The target was CD44, the cell-surface receptor for hyaluronan: MTGSMVTDKRLKDLNITCRYGGVFHVEKNGRYSISRTEAADLCKAFNSTLPTMAQMEKALSIGFETCRYGFIEGHVVIPRIHPNSICAANNTGVYILTSNTSQYDTYCFNASAPPEEDCTSVTQLPNAFEGPITIMT

The starting design was an 86-residue minibinder: LRLENPAELREAIESPNSPFGPALAEYLMGIVEELEYLAERIQQDQRALARLERKPRRSPADRRQIRRYRRAIRALKARQRELAAQ

A model of the two together, with the target as the first chain:
């Protein structure tokens, strides 16, 4: 309740998407920076769990896609609907990353969410980061 | 290097037979990841813009938000093109 330091601080550094059949995407700090064990804890903060493959496939079927690798239960995936050469090399479906020892984003599943697209997310505006993004070399 | 195909570059960098040394691999992976991030932000902003554009009536606040999304998308795409040209 009042002592949720992780929730308050993480909301400033977290960006989430609309939910599709309860499934949504979570990123931290604008980069791939979540470990598998941290992923489960982050989903718990949203009263959520890591999605199963079946839950992700359902979300995909109703319009969910991203261009970010993220954890689900047992895998790292990207849900793709429209081919895009940047995103999983134009693959479609729930694309499974086979080399997966690194950090990624995560997906979460909230069983209490509405069954379709739900964009009434907690507090985030559509983009928690405004303006151009610069990569330092 | 084919920054226009970041998924293929990611596979090459992450391969046990990677031709890249650690410093170059780290640099290139950072670029690949940023391209993916920009593609994601563009997509999410495009979806949000589409939701606003589908409204049967648009308030002045809606019209301001539409302009904000359009500007953000243009900036993100410009940055993506710059990064892919490296």

The binding site consisted mostly of CD44 loops. The binder's second helix ran past Tyr32, the stretch from Glu65 to Arg68, and Ile133. Its first helix met Tyr69, Ile86 and Ala89, and its third reached Ile86, Ile133 and Ile135. All structures and outcomes here came from a prediction model, and real binding may differ.

Each candidate was built from the current lead and compared with it. Mutated residues belong to the binder, and the partners they touch belong to CD44.

## Candidate 1

Pro6 to Val was paired with Glu40 to Asp. Pro6 had rested on Ile86, while Glu40 lay against Thr66 and Arg68 and hydrogen-bonded to the Cys67 backbone. Predicted binding improved, and this became the current lead. Val6 kept Ile86, and Asp40 kept the hydrogen bond while packing against Cys67 and Arg68. The binder shifted, bringing its Leu3, Glu36 and Ala39 onto Ile86, although its Gln80 left that residue and Glu36 lost a bond to Tyr32. The shorter acid may have allowed a snugger fit, but neither mutation was tested alone.

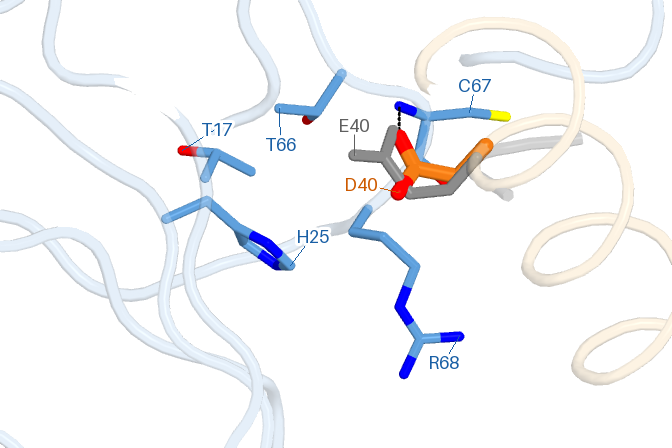
Glu40 to Asp near Thr66, Cys67 and Arg68, with the old side chain gray, the new one orange and target residues blue. Throughout, dashed lines are the polar contacts of just the one model drawn; the text goes by what most predictions agree on, which may be fewer bonds.

## Candidate 2

Ala39 to Leu changed a residue tucked against Cys67 and Ile86, and Ala72 to Glu one with no steady contact. The pair was predicted to weaken binding greatly. Leu39 added Cys87 and Glu72 grazed Glu130, but the binder moved and its Gln43 lost Glu65. Leucine may have been too bulky to let the helix sit close.

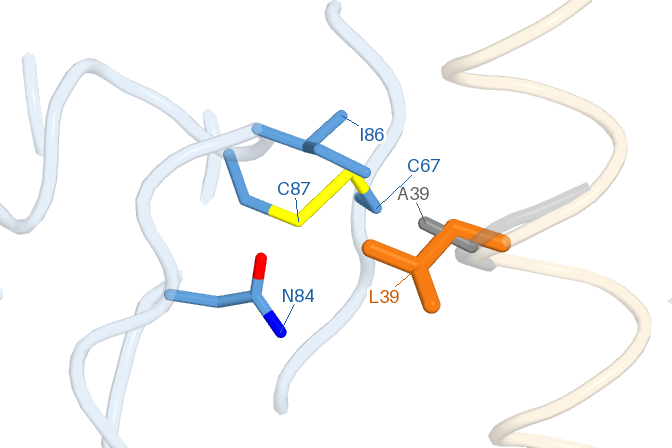
Ala39 to Leu among target Cys67, Ile86 and Cys87.

## Candidate 3

Leu3 to Phe and Glu36 to Asp replaced two residues lying on Ile86. The candidate scored far below the lead. Asp36 hydrogen-bonded to Tyr32, but in the shifted pose neither new residue held Ile86. Uncovering that hydrophobic side chain was a plausible cost.

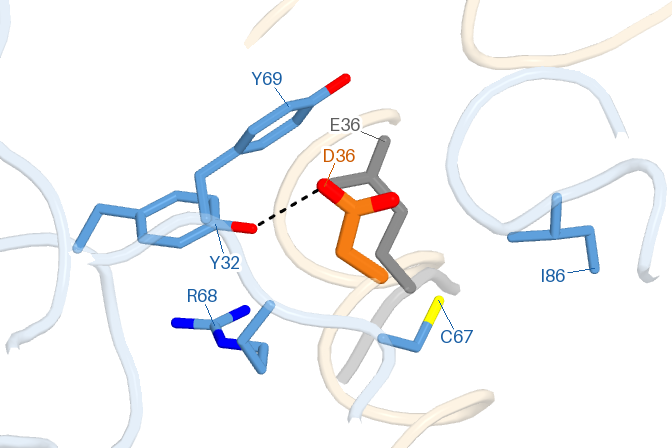
Glu36 to Asp, with target Tyr32, Tyr69 and Ile86.

## Candidate 4

Asp40 to Glu restored the original residue at the Cys67 backbone. It came with Gln43 to Glu, where glutamine had hydrogen-bonded to Arg80 and the Glu65 backbone. Predicted binding was essentially unchanged, and the lead stayed. Glu40 kept the backbone bond. Glu43 formed a salt bridge with Arg80 and a hydrogen bond to Asn84, but sat near the like charge of Glu65, so attraction and repulsion may have cancelled.

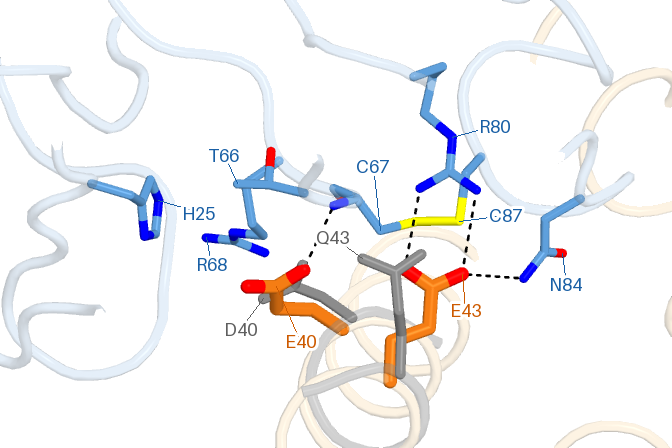
Gln43 to Glu and Asp40 to Glu beside target Cys67, Arg68, Arg80 and Asn84.

## Candidate 5

Arg41 to Leu altered a residue that only brushed Ala128, and the binder's Tyr69 to Leu one with no stable partner. This candidate scored about level with the lead and was not kept. Neither leucine made a lasting contact, suggesting that both positions were peripheral.

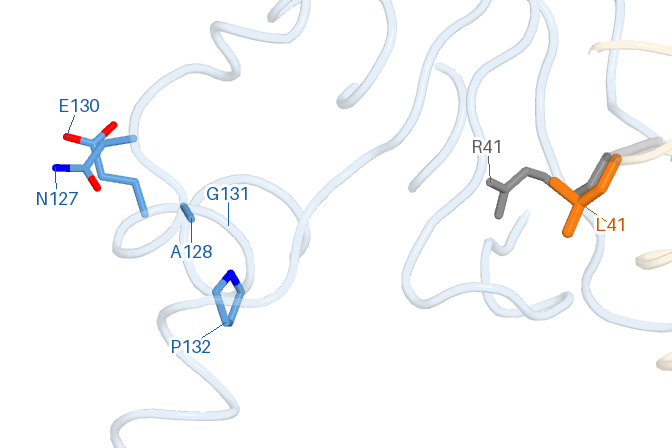
Arg41 to Leu near target Asn127, Ala128 and Glu130.

## Candidate 6

Glu14 to Leu was combined with Asp40 to Asn. Glu14 had no regular contact, whereas Asp40 held Cys67 and Arg68. Predicted affinity hardly moved, so the lead remained. Leu14 skimmed Ser99 and Thr101, and Asn40 reproduced the aspartate's contacts. The backbone hydrogen bond thus seemed to matter more than the negative charge.

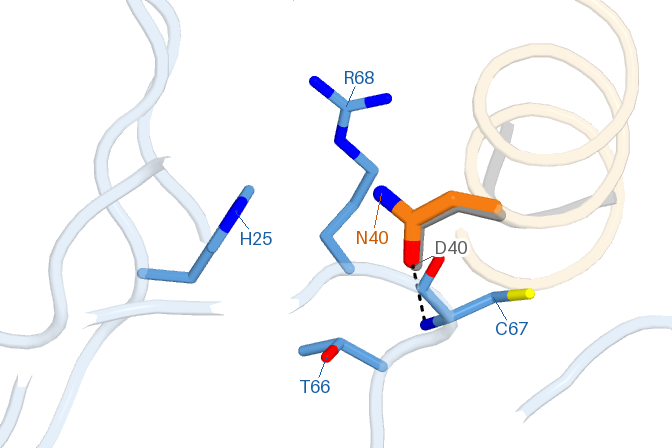
Asp40 to Asn against target Thr66, Cys67 and Arg68.

## Candidate 7

Glu33 to Ala trimmed a side chain resting on Tyr32, while Gln65 to Arg changed one that lacked a steady partner. Predicted binding stayed about the same, and neither was adopted. Ala33 still touched Tyr32 and Arg65 found no partner. Contact with that ring apparently did not require a long or charged residue.

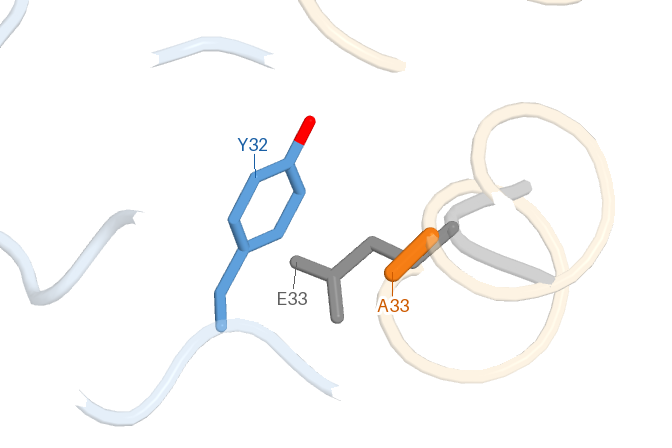
Glu33 to Ala next to target Tyr32.

## Candidate 8

Val6 to Gly removed a side chain from Ile86, and Asp40 to Met replaced the residue bonded to Cys67. Together they were predicted to destabilize the complex. Met40 lay against His25, Thr66 and Arg68, but had no polar group to keep the bond. Gly6 merely grazed Ser85, and the binder's Leu3, Glu36 and Ala39 slid off Ile86. Either loss could have been responsible.

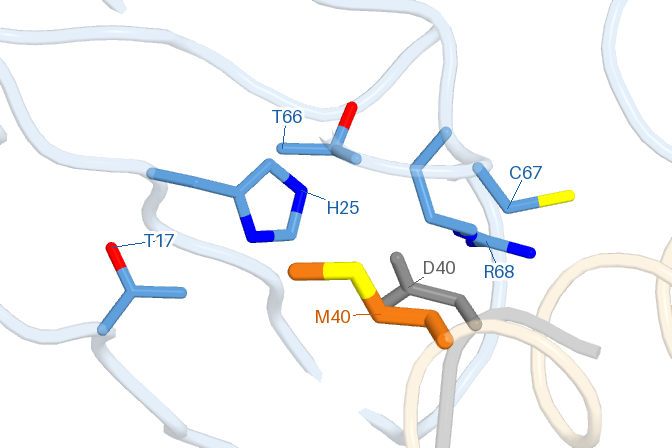
Asp40 to Met, with target His25, Thr66, Cys67 and Arg68.

## Candidate 9

This candidate carried Arg10 to Met and Glu36 to Val. Arg10 had lightly touched Tyr32 and Tyr69 of CD44, and Glu36 lay on Ile86. Predicted affinity was much lower. Met10 settled on both tyrosines, while Val36 met Cys67 in place of Ile86 as the pose changed. Short, branched valine may have lacked the reach and polar tip of glutamate.

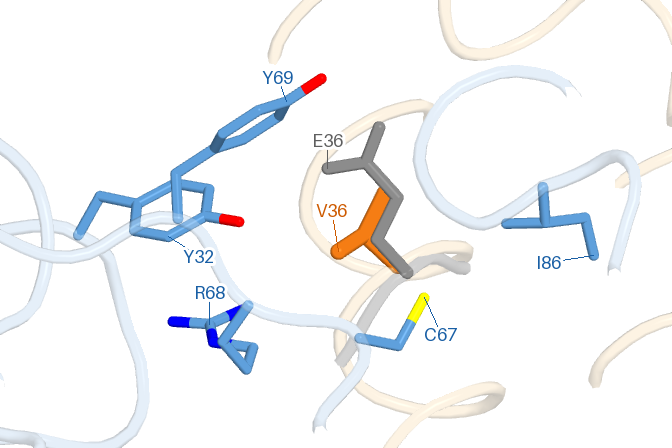
Glu36 to Val among target Tyr32, Cys67 and Ile86.

## Candidate 10

Gln43 to His changed the link to Glu65 and Arg80, and Asp45 to Met a residue without consistent contacts. Predicted binding was reduced. His43 still leaned on Glu65 but made neither hydrogen bond, and Met45 gained no partner. A rigid ring probably could not reproduce the geometry of the glutamine amide.

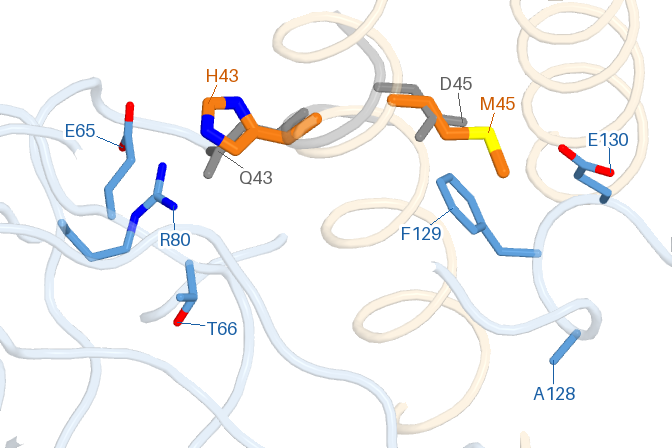
Gln43 to His and Asp45 to Met, with target Glu65, Arg80 and Phe129.

## Candidate 11

Arg10 to Lys, at the edge of the target's Tyr32 and Tyr69, came with Gln86 to Glu at the binder's unengaged end. The result scored well below the lead, by a large margin. The pose shifted, Lys10 brushed only Tyr69, and Glu86 remained unengaged. These small contact changes did not explain the drop.

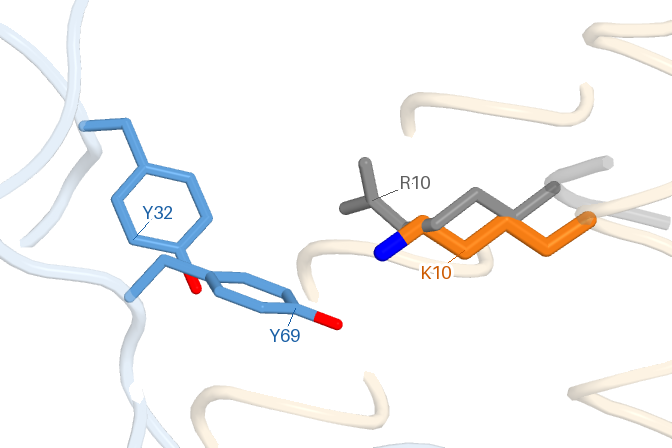
Arg10 to Lys beside target Tyr32 and Tyr69.

## Candidate 12

Gln43 to Lys again altered the partner of Glu65 and Arg80, and the binder's Arg68 to Leu changed a residue with no firm contact. The mutations were predicted to weaken binding. Lys43 formed a salt bridge with Glu65 but lost both hydrogen bonds, and Leu68 stayed free. Unlike glutamine or glutamate, lysine cannot accept a bond from Arg80, which may have outweighed the new bridge.

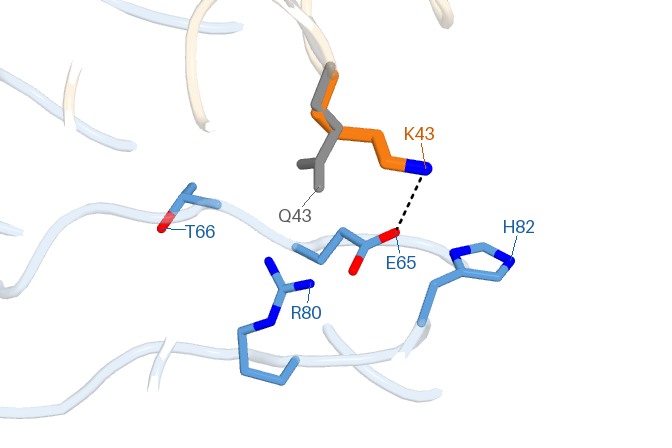
Gln43 to Lys near target Glu65 and Arg80.

## Candidate 13

Ala39 to Leu, against Cys67 and Ile86, was now paired with Arg47 to Glu. Arg47 had hydrogen-bonded to Tyr20 and the Gly63 backbone. Predicted binding fell sharply. As in candidate 2, Leu39 reached Cys87 while the binder shifted and its Gln43 lost Glu65, again suggesting crowding. Glu47 also placed a negative charge near Glu65.

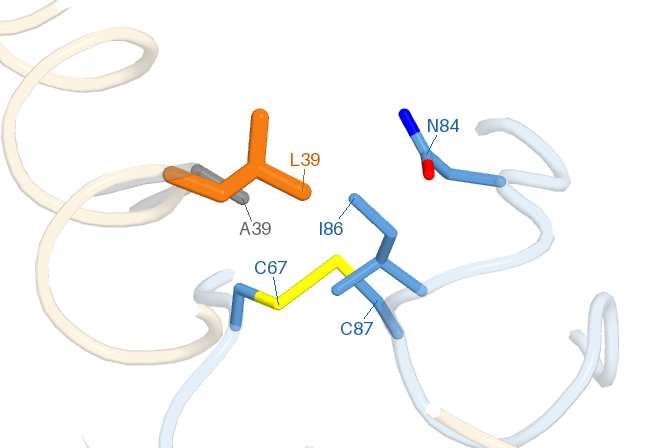
Ala39 to Leu, with target Cys67, Asn84, Ile86 and Cys87.

## Candidate 14

Ala7 to Leu enlarged a residue resting on Ala89, and Glu34 to Thr shortened one that just reached Ile135. This pair was predicted to stabilize the complex and became the current lead. Leu7 spread across Ala88, Ala89 and Tyr95, while Thr34 stayed at the fringe of Ile135. In the adjusted pose, the binder's Glu36 left Ile86 for the target's Tyr69 and a hydrogen bond to Tyr32. Better coverage of the hydrophobic patch by leucine was a likely contributor, though its effect was not isolated.

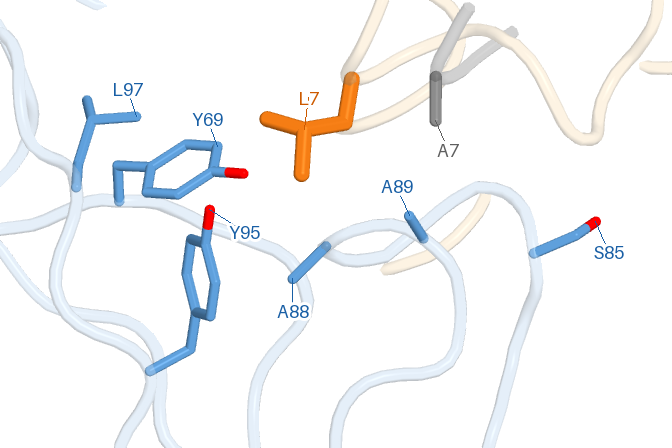
Ala7 to Leu over target Ala88, Ala89 and Tyr95.

## Candidate 15

Glu11 to Trp was made alongside Asp45 to Pro. Glu11 had grazed Tyr95, and Asp45 had no steady partner. A large loss of affinity was predicted. Trp11 only skimmed Tyr95 and Thr98. Pro45 met Phe129, but the binder's Gln44 lost a bond to the Glu65 backbone and its Arg51 left Cys119. Proline may have distorted the second helix.

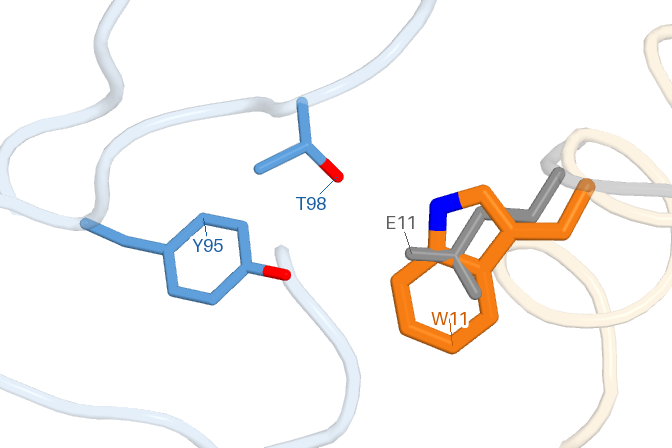
Glu11 to Trp near target Tyr95 and Thr98.

## Candidate 16

Glu33 to Asn changed the residue on Tyr32, and Arg47 to Gln the one bonded to Tyr20 and Gly63. The candidate scored above the current lead and replaced it. Asn33 stayed on Tyr32, while Gln47 only brushed Tyr20, Gly63 and Glu65. Elsewhere, the binder's Thr34 and Leu83 closed onto Ile135, and its Tyr37 onto Met136. The predicted gain may have come from that packing, as the mutated residues' own contacts did not account for it.

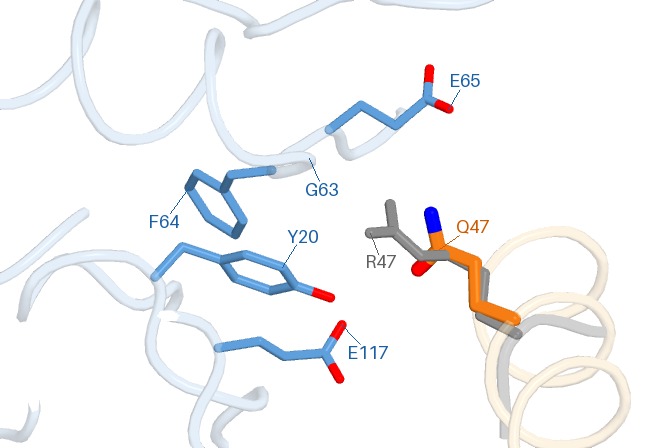
Arg47 to Gln beside target Tyr20, Gly63 and Glu65.

## Candidate 17

Leu7 to Trp, on the patch of Ala88, Ala89 and Tyr95, was paired with Leu38 to Ile, on Ile133. Predicted binding was greatly reduced. Trp7 kept the patch and added the target's Tyr69, and Ile38 still met Ile133. No lost contact explained the result, though the bulky indole or the branched isoleucine may have fitted poorly.

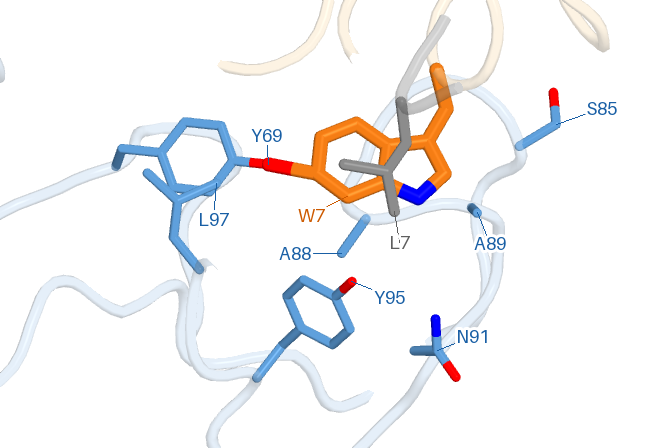
Leu7 to Trp among target Tyr69, Ala88, Ala89 and Tyr95.

## Candidate 18

Leu7 to Tyr changed the same patch contact, together with Met29 to Leu, where methionine had just touched Met136. Predicted affinity was lower. Tyr7 added the target's Tyr69 and a hydrogen bond to Tyr95, while Leu29 lost touch with CD44. Taken with the tryptophan result, this suggested that the patch suited leucine better than a large ring, despite the extra contacts.

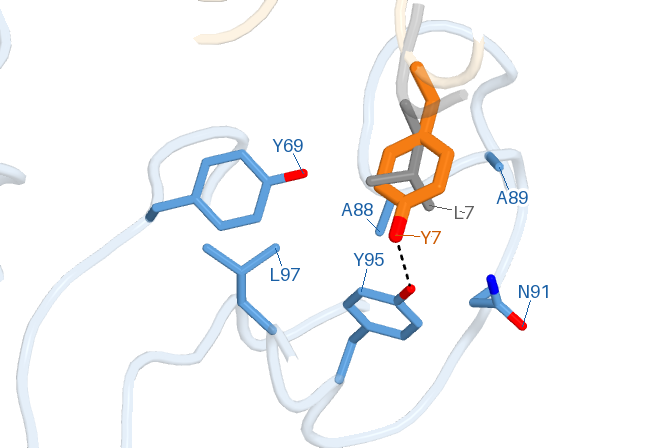
Leu7 to Tyr with target Tyr69, Ala89 and Tyr95.

## Candidate 19

Glu36 to Tyr replaced the hydrogen-bond partner of Tyr32, and Asp45 to Tyr a residue that made no reliable contact. The two were predicted to destabilize the complex severely. Tyr36 lay against the target's Tyr32 and Tyr69 without the bond, and Tyr45 bonded to the Ala128 backbone. The binder's Leu7 left its patch for Leu97, suggesting that the added bulk displaced the first helix.

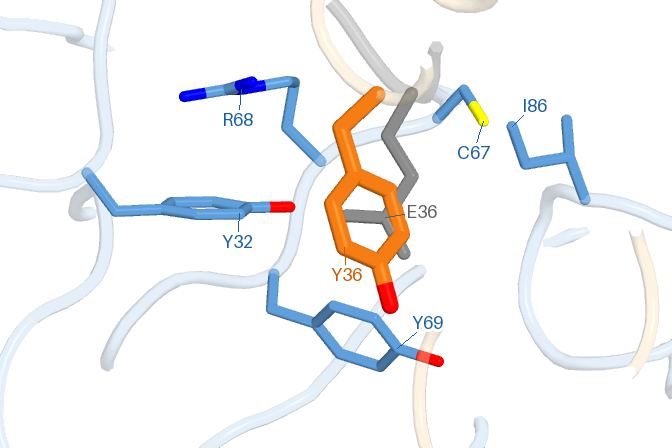
Glu36 to Tyr beside target Tyr32, Tyr69 and Ile86.

## The final design

Candidate 16 was the best overall, with a confidently modelled interface and predicted binding far above the start. It carried Pro6 to Val, Ala7 to Leu, Glu33 to Asn, Glu34 to Thr, Glu40 to Asp and Arg47 to Gln.

Its sequence was: LRLENVLELREAIESPNSPFGPALAEYLMGIVNTLEYLADRIQQDQQALARLERKPRRSPADRRQIRRYRRAIRALKARQRELAAQ

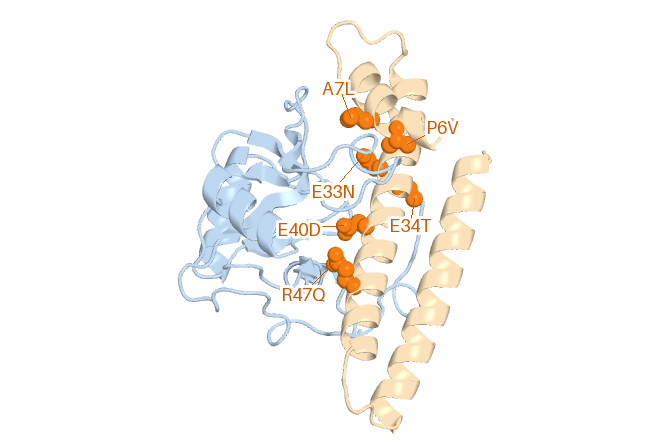
The final complex, with CD44 pale blue, the binder pale orange and side chains that differ from the start as orange spheres.

## What CD44 wanted from a binder

The predictions favored a close fit along the target's Glu65 to Arg68 loop. That meant a small alanine at binder position 39, a polar residue at 40 (Asp, Asn or Glu) to bond with the Cys67 backbone, and a side chain at 43 able to pair with Arg80 (Gln or Glu). Glutamate at 36, beside Tyr32, and arginine at 10, beside the target's Tyr69, appeared worth keeping, since every candidate replacing either scored far lower. Position 33 tolerated smaller residues, and 47 did well with neutral glutamine.

Hydrophobic contacts completed the modelled interface: binder Leu7 on Ala88, Ala89 and Tyr95, Leu3 on Ile86, Leu38 and Leu76 on Ile133, and Thr34 and Leu83 on Ile135.

The predictions disfavored large rings at 7, leucine at 39, histidine or lysine at 43, an acid at 47 and proline within the second helix. Because mutations always came in pairs, each of these preferences remained an inference.